# Fitting a minibinder to the strand edge of an SseB domain

The edge of a β-sheet poses a double chemical problem. Its backbone needs precisely placed hydrogen-bond partners, while the neighbouring side chains, here a mix of aromatic and charged groups, need a complementary surface. The target is an SseB protein N-terminal domain-containing protein from Thermomonosporaceae, and the binder has 92 residues. All structures and binding outcomes here are computed predictions, not laboratory measurements.

Target sequence: MNQPPAEAPVPQQGPRPYDRQRYEELTQRLGRALLEVAPAGWRRIDLTVLLLAGVGDLRLTVIMPDGSSPAVDPPRECMPVAAELRSMMYRPDEGTWFGLRFMMDPPSAYWISFNGDFDPGWDPPVPPETWAGDLAVFPRADEHIPGWLRERLGQTAGAGGR

Starting binder: QIESVRITIEFDFEKEELKIEMDPNASPKLQKKAQAFIDEYREAVRKALEEGDFDGVADILGLNIPPGKPDKPKPWKPEMVFFDFDEDEELQ

Folding the sequences together gives this model.
């Protein structure tokens, strides 16, 4: 029995109280961690973090002024930082986000946006039990479960293989 | 350490309207720098909308949404934080 390659470990998550000072500290830590790995003279830094309970994915794109995108590994510290943000941003009955995008443009800005509404586009797809496990940790009222998520929760691995 | 200002952004894909509000409590110097940055993004969004380029709007505002115009009517509310790296370096 071959197992797929292990995903990067994701810290344990669960609802935590929102703390504005901690939120600001964590978002600044993302920026500083990215600046440490970005090549000098970068034009844009663009980090995408996908998170569910137990699985995570980091994608980093750095764009240089000539339009090239050198290979840069995302700083590993971005994963626990994002996991803590995700936990404290949970709102009872409404849920938490599935994806975070963190962008930096020179000279002095970052953007952070959170996706709690659209399918974040896991590639490869995560199985239905992973989605269900996440909703067990971060419950949503029925009216806050998007249609695409209901669809994924109703899928069984291999059963609909058409 | 690094002084920053929070900028609340709301974009309504159905109405194609962009609302931007800056926290008024930042220093005047930071507000001026942040406002110039906001003006660039407002103009870029306006231009993308004139061309019907919703993927461009998503890239300008850092949205993680499906390609094309979203089918949800709700406004999208990214957060932007502007901060001044140069101000910290100048204090050395």
């Amino acid at each position: 029995m071959n197992q797929p390659p292990a995903e990067a470990p994701v810290p344990q998550q669960g609802p935590r109280p929102y703390d504005r000072q901690r939120y600001e500290e964590l978002t600044q830590r993302l920026g500083r961690a990215l600046l440490e790995v970005a090549p000098a003279g970068w034009r844009r830094i663009d980090l995408t973090v996908l998170l569910l309970a137990g699985v995570g994915d980091l994608r980093l794109t750095v764009i240089m002024p000539d339009g090239s995108s050198p290979a840069v590994d995302p700083p590993r510290e971005c994963m626990p930082v994002a996991a803590e943000l995700r936990s404290m941003m949970y709102r009872p009955d409404e849920g938490t986000w599935f994806g975070l995008r963190f962008m930096m443009d020179p000279p002095s800005a970052y953007w952070i946006s959170f996706n709690g509404d659209f399918d974040p586009g896991w590639d490869p797809p995560v199985p239905p039990e992973t989605w269900a496990g996440d909703l067990a940790v971060f419950p949503r009222a029925d009216e806050h479960i998007p249609g695409w998520l209901r669809e994924r929760l109703g899928q069984t691995a291999g059963a609909g293989g058409r | 350490q690094i002084e920053s200002v929070r900028i609340t952004i709301e974009f309504d894909f159905e109405k194609e309207e962009l609302k931007i509000e800056m926290d008024p409590n930042a220093s005047p110097k930071l507000q001026k720098k942040a406002q110039a940055f906001i003006d660039e993004y407002r103009e870029a969004v306006r231009k993308a909308l004139e061309e019907g380029d919703f993927d461009g709007v998503a890239d300008i505002l850092g949205l993680n949404i499906p390609p094309g115009k979203p089918d949800k009517p709700k406004p999208w509310k990214p957060e932007m934080v502007f901060f001044d790296f140069d101000e910290d370096e100048e204090l050395q």

At the outset, the binder's third strand pairs through E79, V81 and F83 with the target's I112, Y110 and S108. Two binder helices and a long loop cover the adjoining surface. Each mutant is made from, and compared with, the best design so far, called the parent.

## The paired strand and the helices

The V81→A, F85→Y mutant shows unchanged predicted binding. On the binder's third strand, A81 keeps valine's backbone pairing and packing with the target's Y110. In the loop beyond, Y85 still touches the target's L35 and S108 but loses M104. Neither substitution is kept.

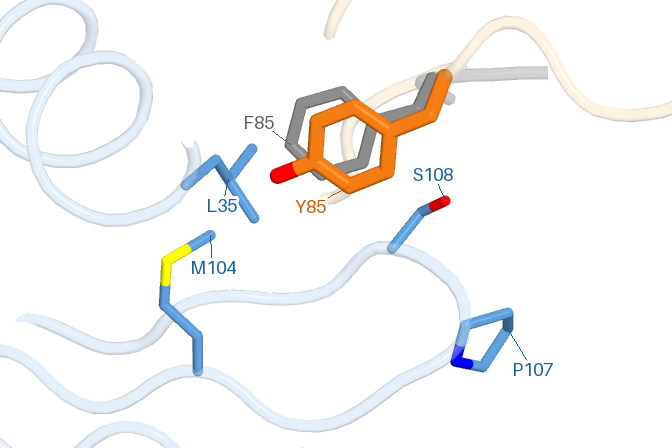
F85→Y near the target's L35, M104, P107 and S108, with the old side chain gray, the new one orange and target residues blue. Only one of the repeated predictions is pictured each time, with dashes for its possible hydrogen bonds; the description keeps to bonds found in a majority of the models.

In silico, Y41→R with I60→L should lower affinity. In the parent, Y41 on the first helix hydrogen-bonds to the target's D105 and lies against W111, while I60 on the second grazes the target's M103 and W111. The mutant cannot be placed reliably, so no new contacts explain the loss. The parent stays.

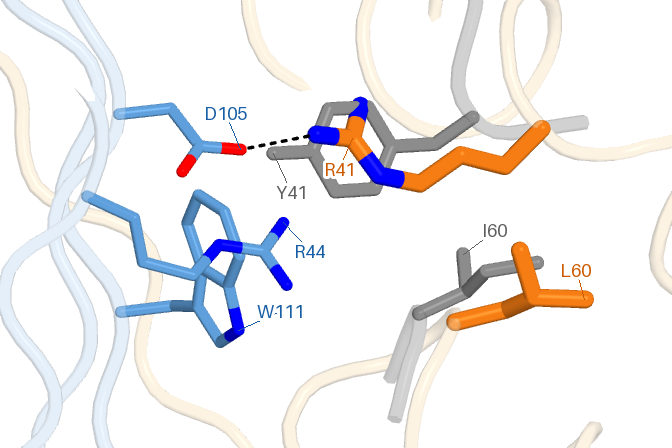
Y41→R and I60→L beside the target's R44, D105 and W111.

The Q1→E mutant's predicted affinity is maintained. Neither side chain at the binder's N-terminus makes a lasting target contact, so the added charge probably has little to act on. It is not adopted.

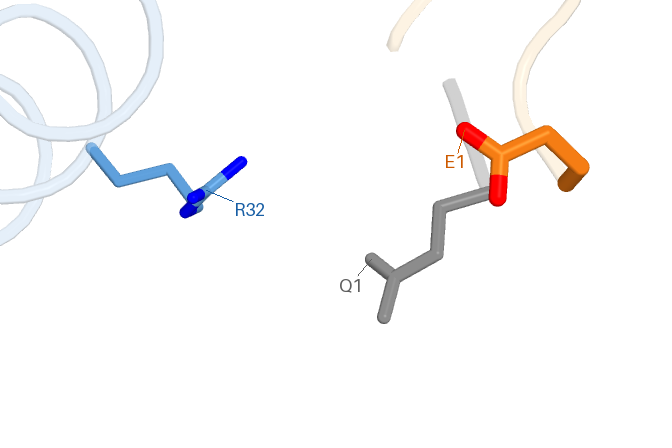
Q1→E with the target's R32.

The L61→V, F83→A mutant shows poorer predicted binding and is dropped. The parent's L61, on the second helix, rests on the target's W111, and its F83 pairs with the target's S108 while covering Y110. Both substitutions remove hydrophobic bulk from aromatic partners, a plausible cost, but the mutant's placement is uncertain and neither can be blamed alone.

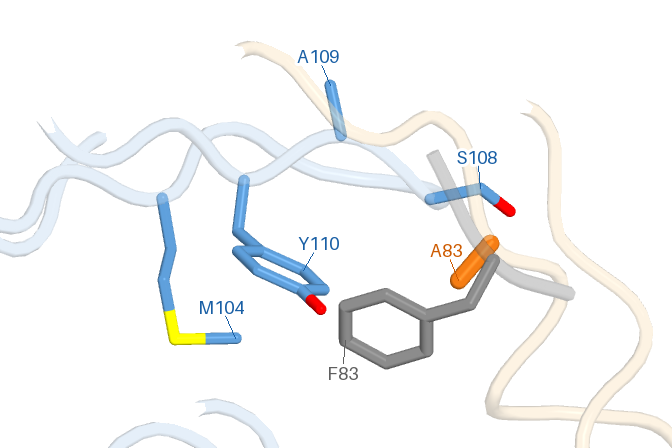
F83→A beside the target's M104, S108, A109 and Y110.

## Around the target's W111 and S113

In silico, I9→V should raise affinity. I9, on the binder's first strand, has no persistent target contact, yet the smaller valine reaches the target's W111. The binder's Y41 gains a hydrogen bond to that tryptophan, P78 packs against it, and F37 meets the target's P106. Removing one carbon may let the binder settle more closely around the indole ring. This mutant becomes the parent.

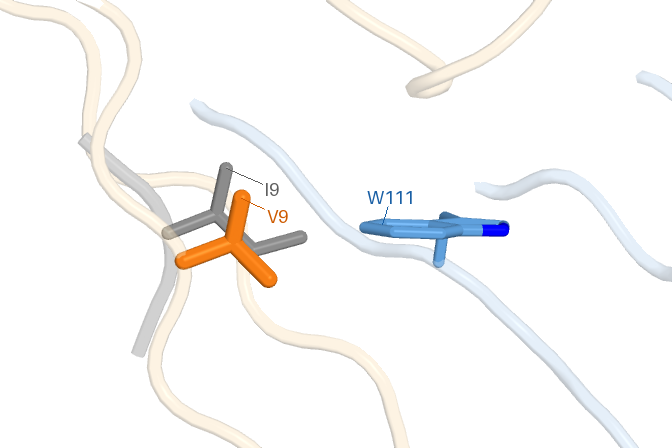
I9→V beside the target's W111.

Predicted affinity increases for the K74→Q, M80→L mutant. In the binder's long loop, Q74 gives up lysine's salt bridge to the target's D117 and only brushes F114. On the paired strand, L80 keeps methionine's contact with the target's W111, perhaps fitting it with less flexibility to lose. The binder's W76 also shifts from the target's F118 toward M89 and R91. Credit cannot be divided, and both substitutions are carried forward.

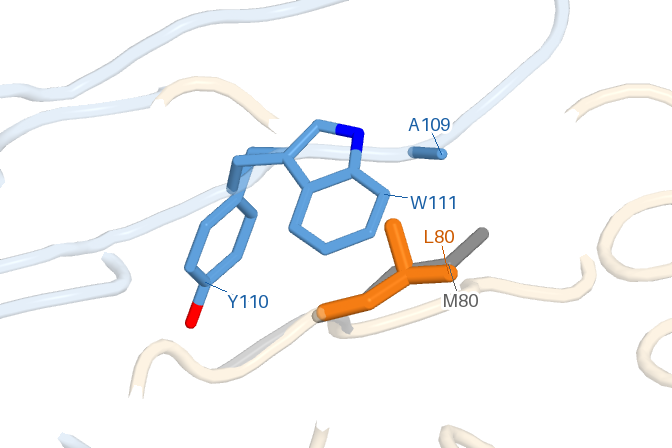
M80→L beside the target's A109, Y110 and W111.

The N64→D mutant shows weaker predicted binding. In the long loop, N64 hydrogen-bonds to the backbone of the target's G99, bonds to S113 through its own backbone, and packs among R101, S113 and N115. Aspartate loses both bonds and forms no salt bridge with the target's R101. Partly burying an unpaired charge may be the cost. Asparagine stays.

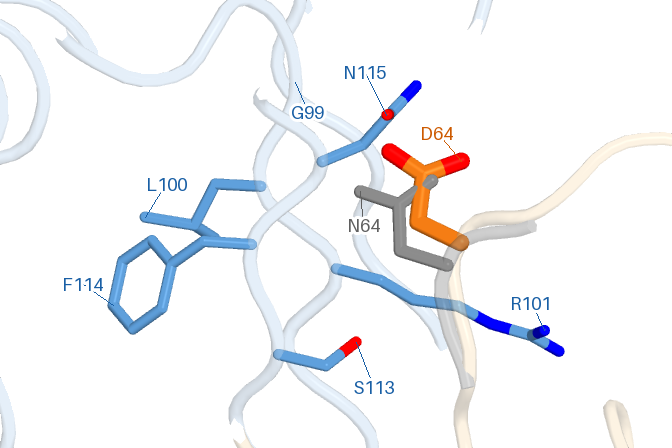
N64→D among the target's G99, L100, R101, S113, F114 and N115.

In silico, P78→T should strengthen binding. Proline, on the binder's third strand, only skims the target's I112 and S113. Threonine packs against the target's W111 and hydrogen-bonds to the I112 backbone. Although a few contacts elsewhere disappear, a β-branched residue probably suits this strand better than proline's ring. T78 joins the parent.

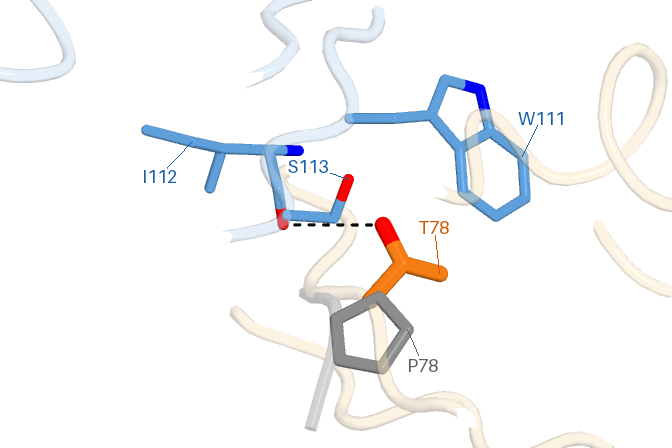
P78→T beside the target's W111, I112 and S113.

The L63→V mutant's predicted affinity falls sharply, and it is discarded. Both loop residues bond through their backbone to the target's R101, and the neighbouring N64 loses its packing on the target's S113. These changes hardly explain so large a drop, though branching next to the backbone might strain the loop.

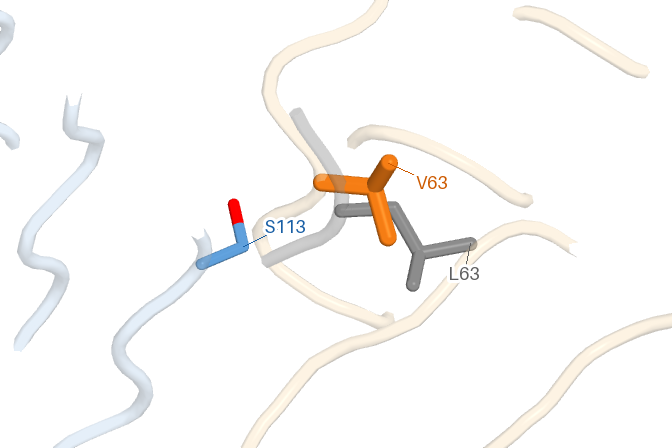
L63→V near the target's S113.

## The charged rim and the long loop

The S4→K, Y41→R, I60→L mutant shows better predicted binding. On the first strand, K4 just reaches the target's Q28, where serine had no stable contact. R41 replaces tyrosine's hydrogen bond to the target's D105 with a salt bridge and still lies on W111, despite approaching the positive R44. L60 only grazes the target's W111.

The salt bridge is an appealing explanation, but Y41→R with I60→L fared worse earlier. Either K4 or the intervening substitutions could account for the reversal, so a rejected change can merit another test in a new setting. All three enter the parent.

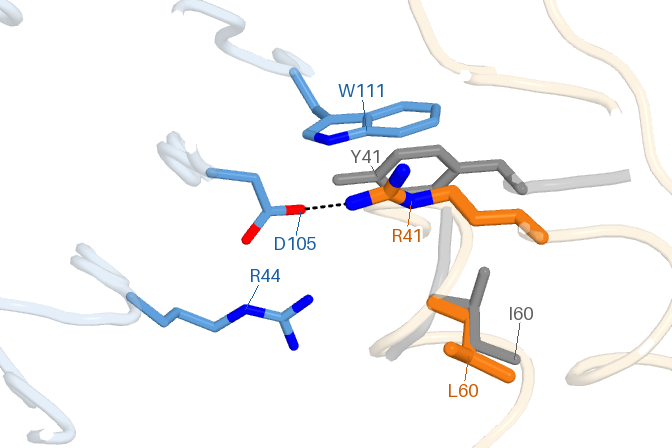
Y41→R and I60→L with the target's R44, D105 and W111.

In silico, N64→D on this parent should greatly lower affinity. This time aspartate keeps the backbone bond to the target's S113 and adds a bond to the L100 backbone, while its packing shifts from S113 to N115. It again lies against the target's R101 without a salt bridge. An extra hydrogen bond apparently cannot pay for the charge, and N64 remains.

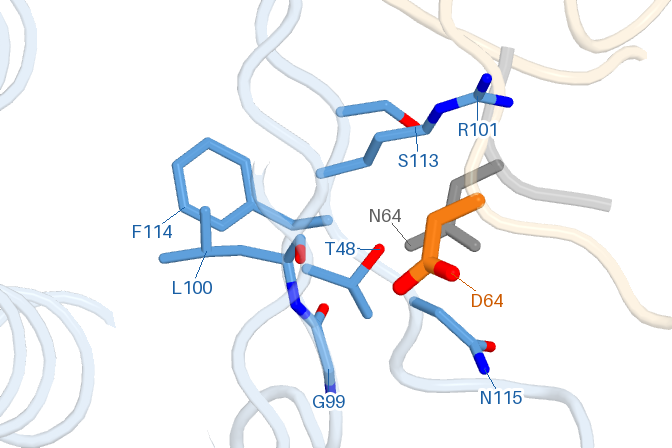
N64→D among the target's T48, G99, L100, R101, S113, F114 and N115.

## Along the third strand and its neighbouring loop

Predicted affinity holds steady for the W76→E, T78→V, F82→L mutant. E76 touches the target's F118 as tryptophan did, and position 82 remains marginal beside the target's S108 and A109. V78 loses threonine's hydrogen bond but packs on the target's W111, I112 and S113. Shape may matter more here than the hydroxyl, although the three effects could cancel. The parent is retained.

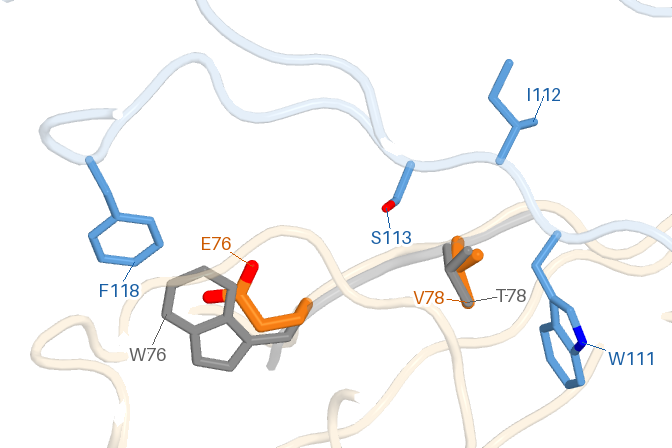
T78→V and W76→E with the target's W111, I112, S113 and F118.

The G62→A mutant shows no real change in predicted binding. This loop position keeps its backbone bond to the target's S113, and the new methyl touches M103 and W111. Meanwhile, the binder's D59 loses its backbone bond to the target's R44, possibly offsetting the gain. Glycine stays.

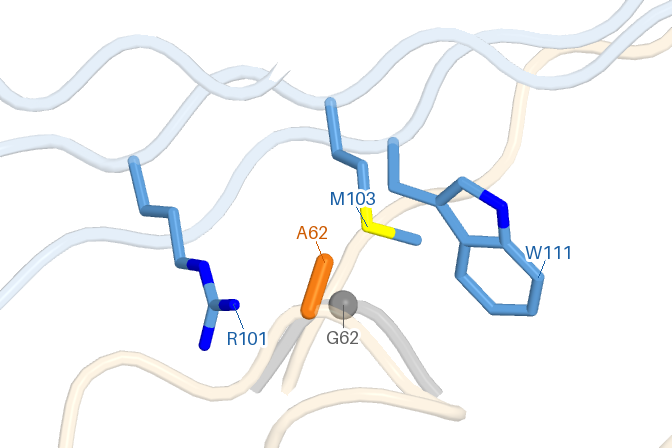
G62→A beside the target's R101, M103 and W111.

In silico, F82→L alone should not alter affinity. Leucine packs on the target's A109, which phenylalanine only brushed along with S108. This strand position seems not to need an aromatic ring, but the substitution is not kept.

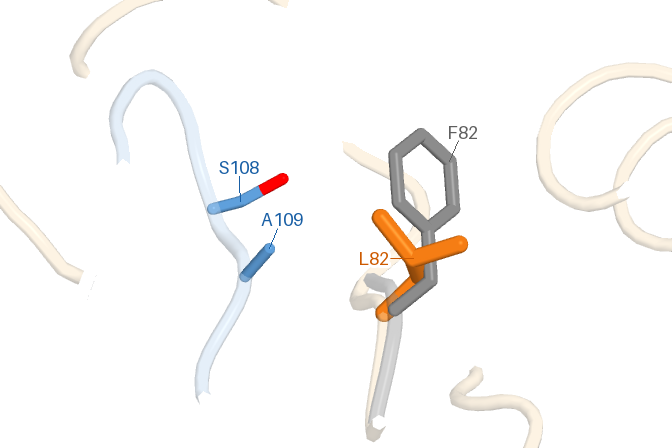
F82→L beside the target's S108 and A109.

The L80→F mutant's predicted affinity decreases, so leucine stays. Phenylalanine retains the contact with the target's W111 and adds A109. Its rigid ring may crowd a space that accommodates methionine or leucine, which would explain why more contact brings no benefit.

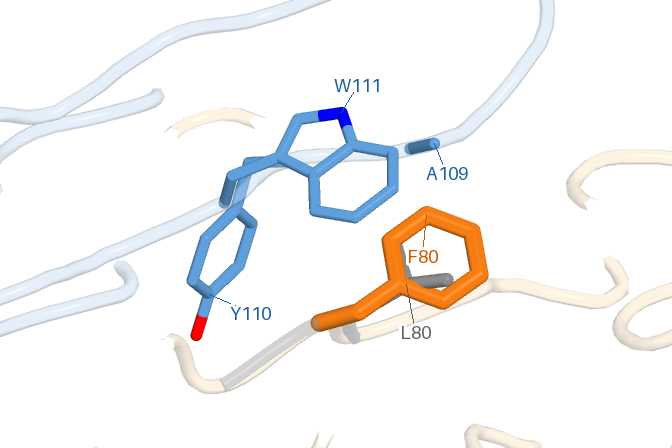
L80→F beside the target's A109, Y110 and W111.

## What the target asks of a binder

The best design carries S4→K, I9→V, Y41→R, I60→L, K74→Q, P78→T and M80→L. Its interface is modelled with confidence, and its predicted binding is far better than that of the starting binder.

Final binder: QIEKVRITVEFDFEKEELKIEMDPNASPKLQKKAQAFIDERREAVRKALEEGDFDGVADLLGLNIPPGKPDKPQPWKTELVFFDFDEDEELQ

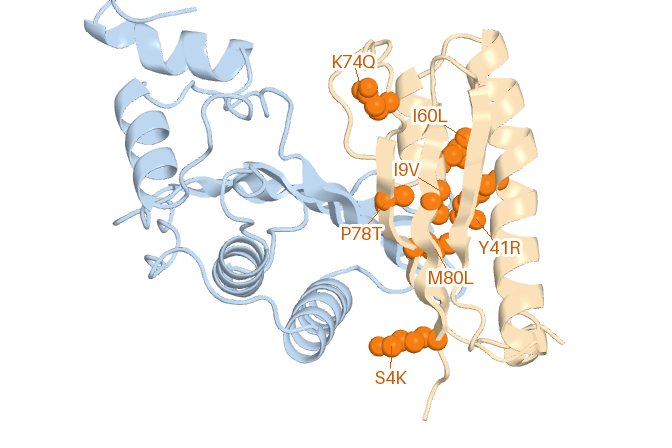
The whole final complex, with the target pale blue, the binder pale orange and side chains that differ from the start as orange spheres.

The predictions favor a binder strand that pairs with the target's S108, Y110 and I112, with F83 covering Y110. Around the target's W111, they favor well-fitted side chains: valine at binder position 9, a β-branched residue at 78 and leucine at 80, alongside F37.

At the rim, the best model pairs the binder's R6, R41 and D59 with the target's E24, D105 and R101, respectively, though R41 is favored only in combination with other substitutions. The binder's loop at 62–64 holds the target's R101 and S113 through backbone bonds, and does best with leucine at 63 and neutral asparagine at 64.

Binder positions 1 and 82 appear tolerant. The predictions argue against valine at 63, aspartate at 64, phenylalanine at 80, and shrinking L61 and F83 together.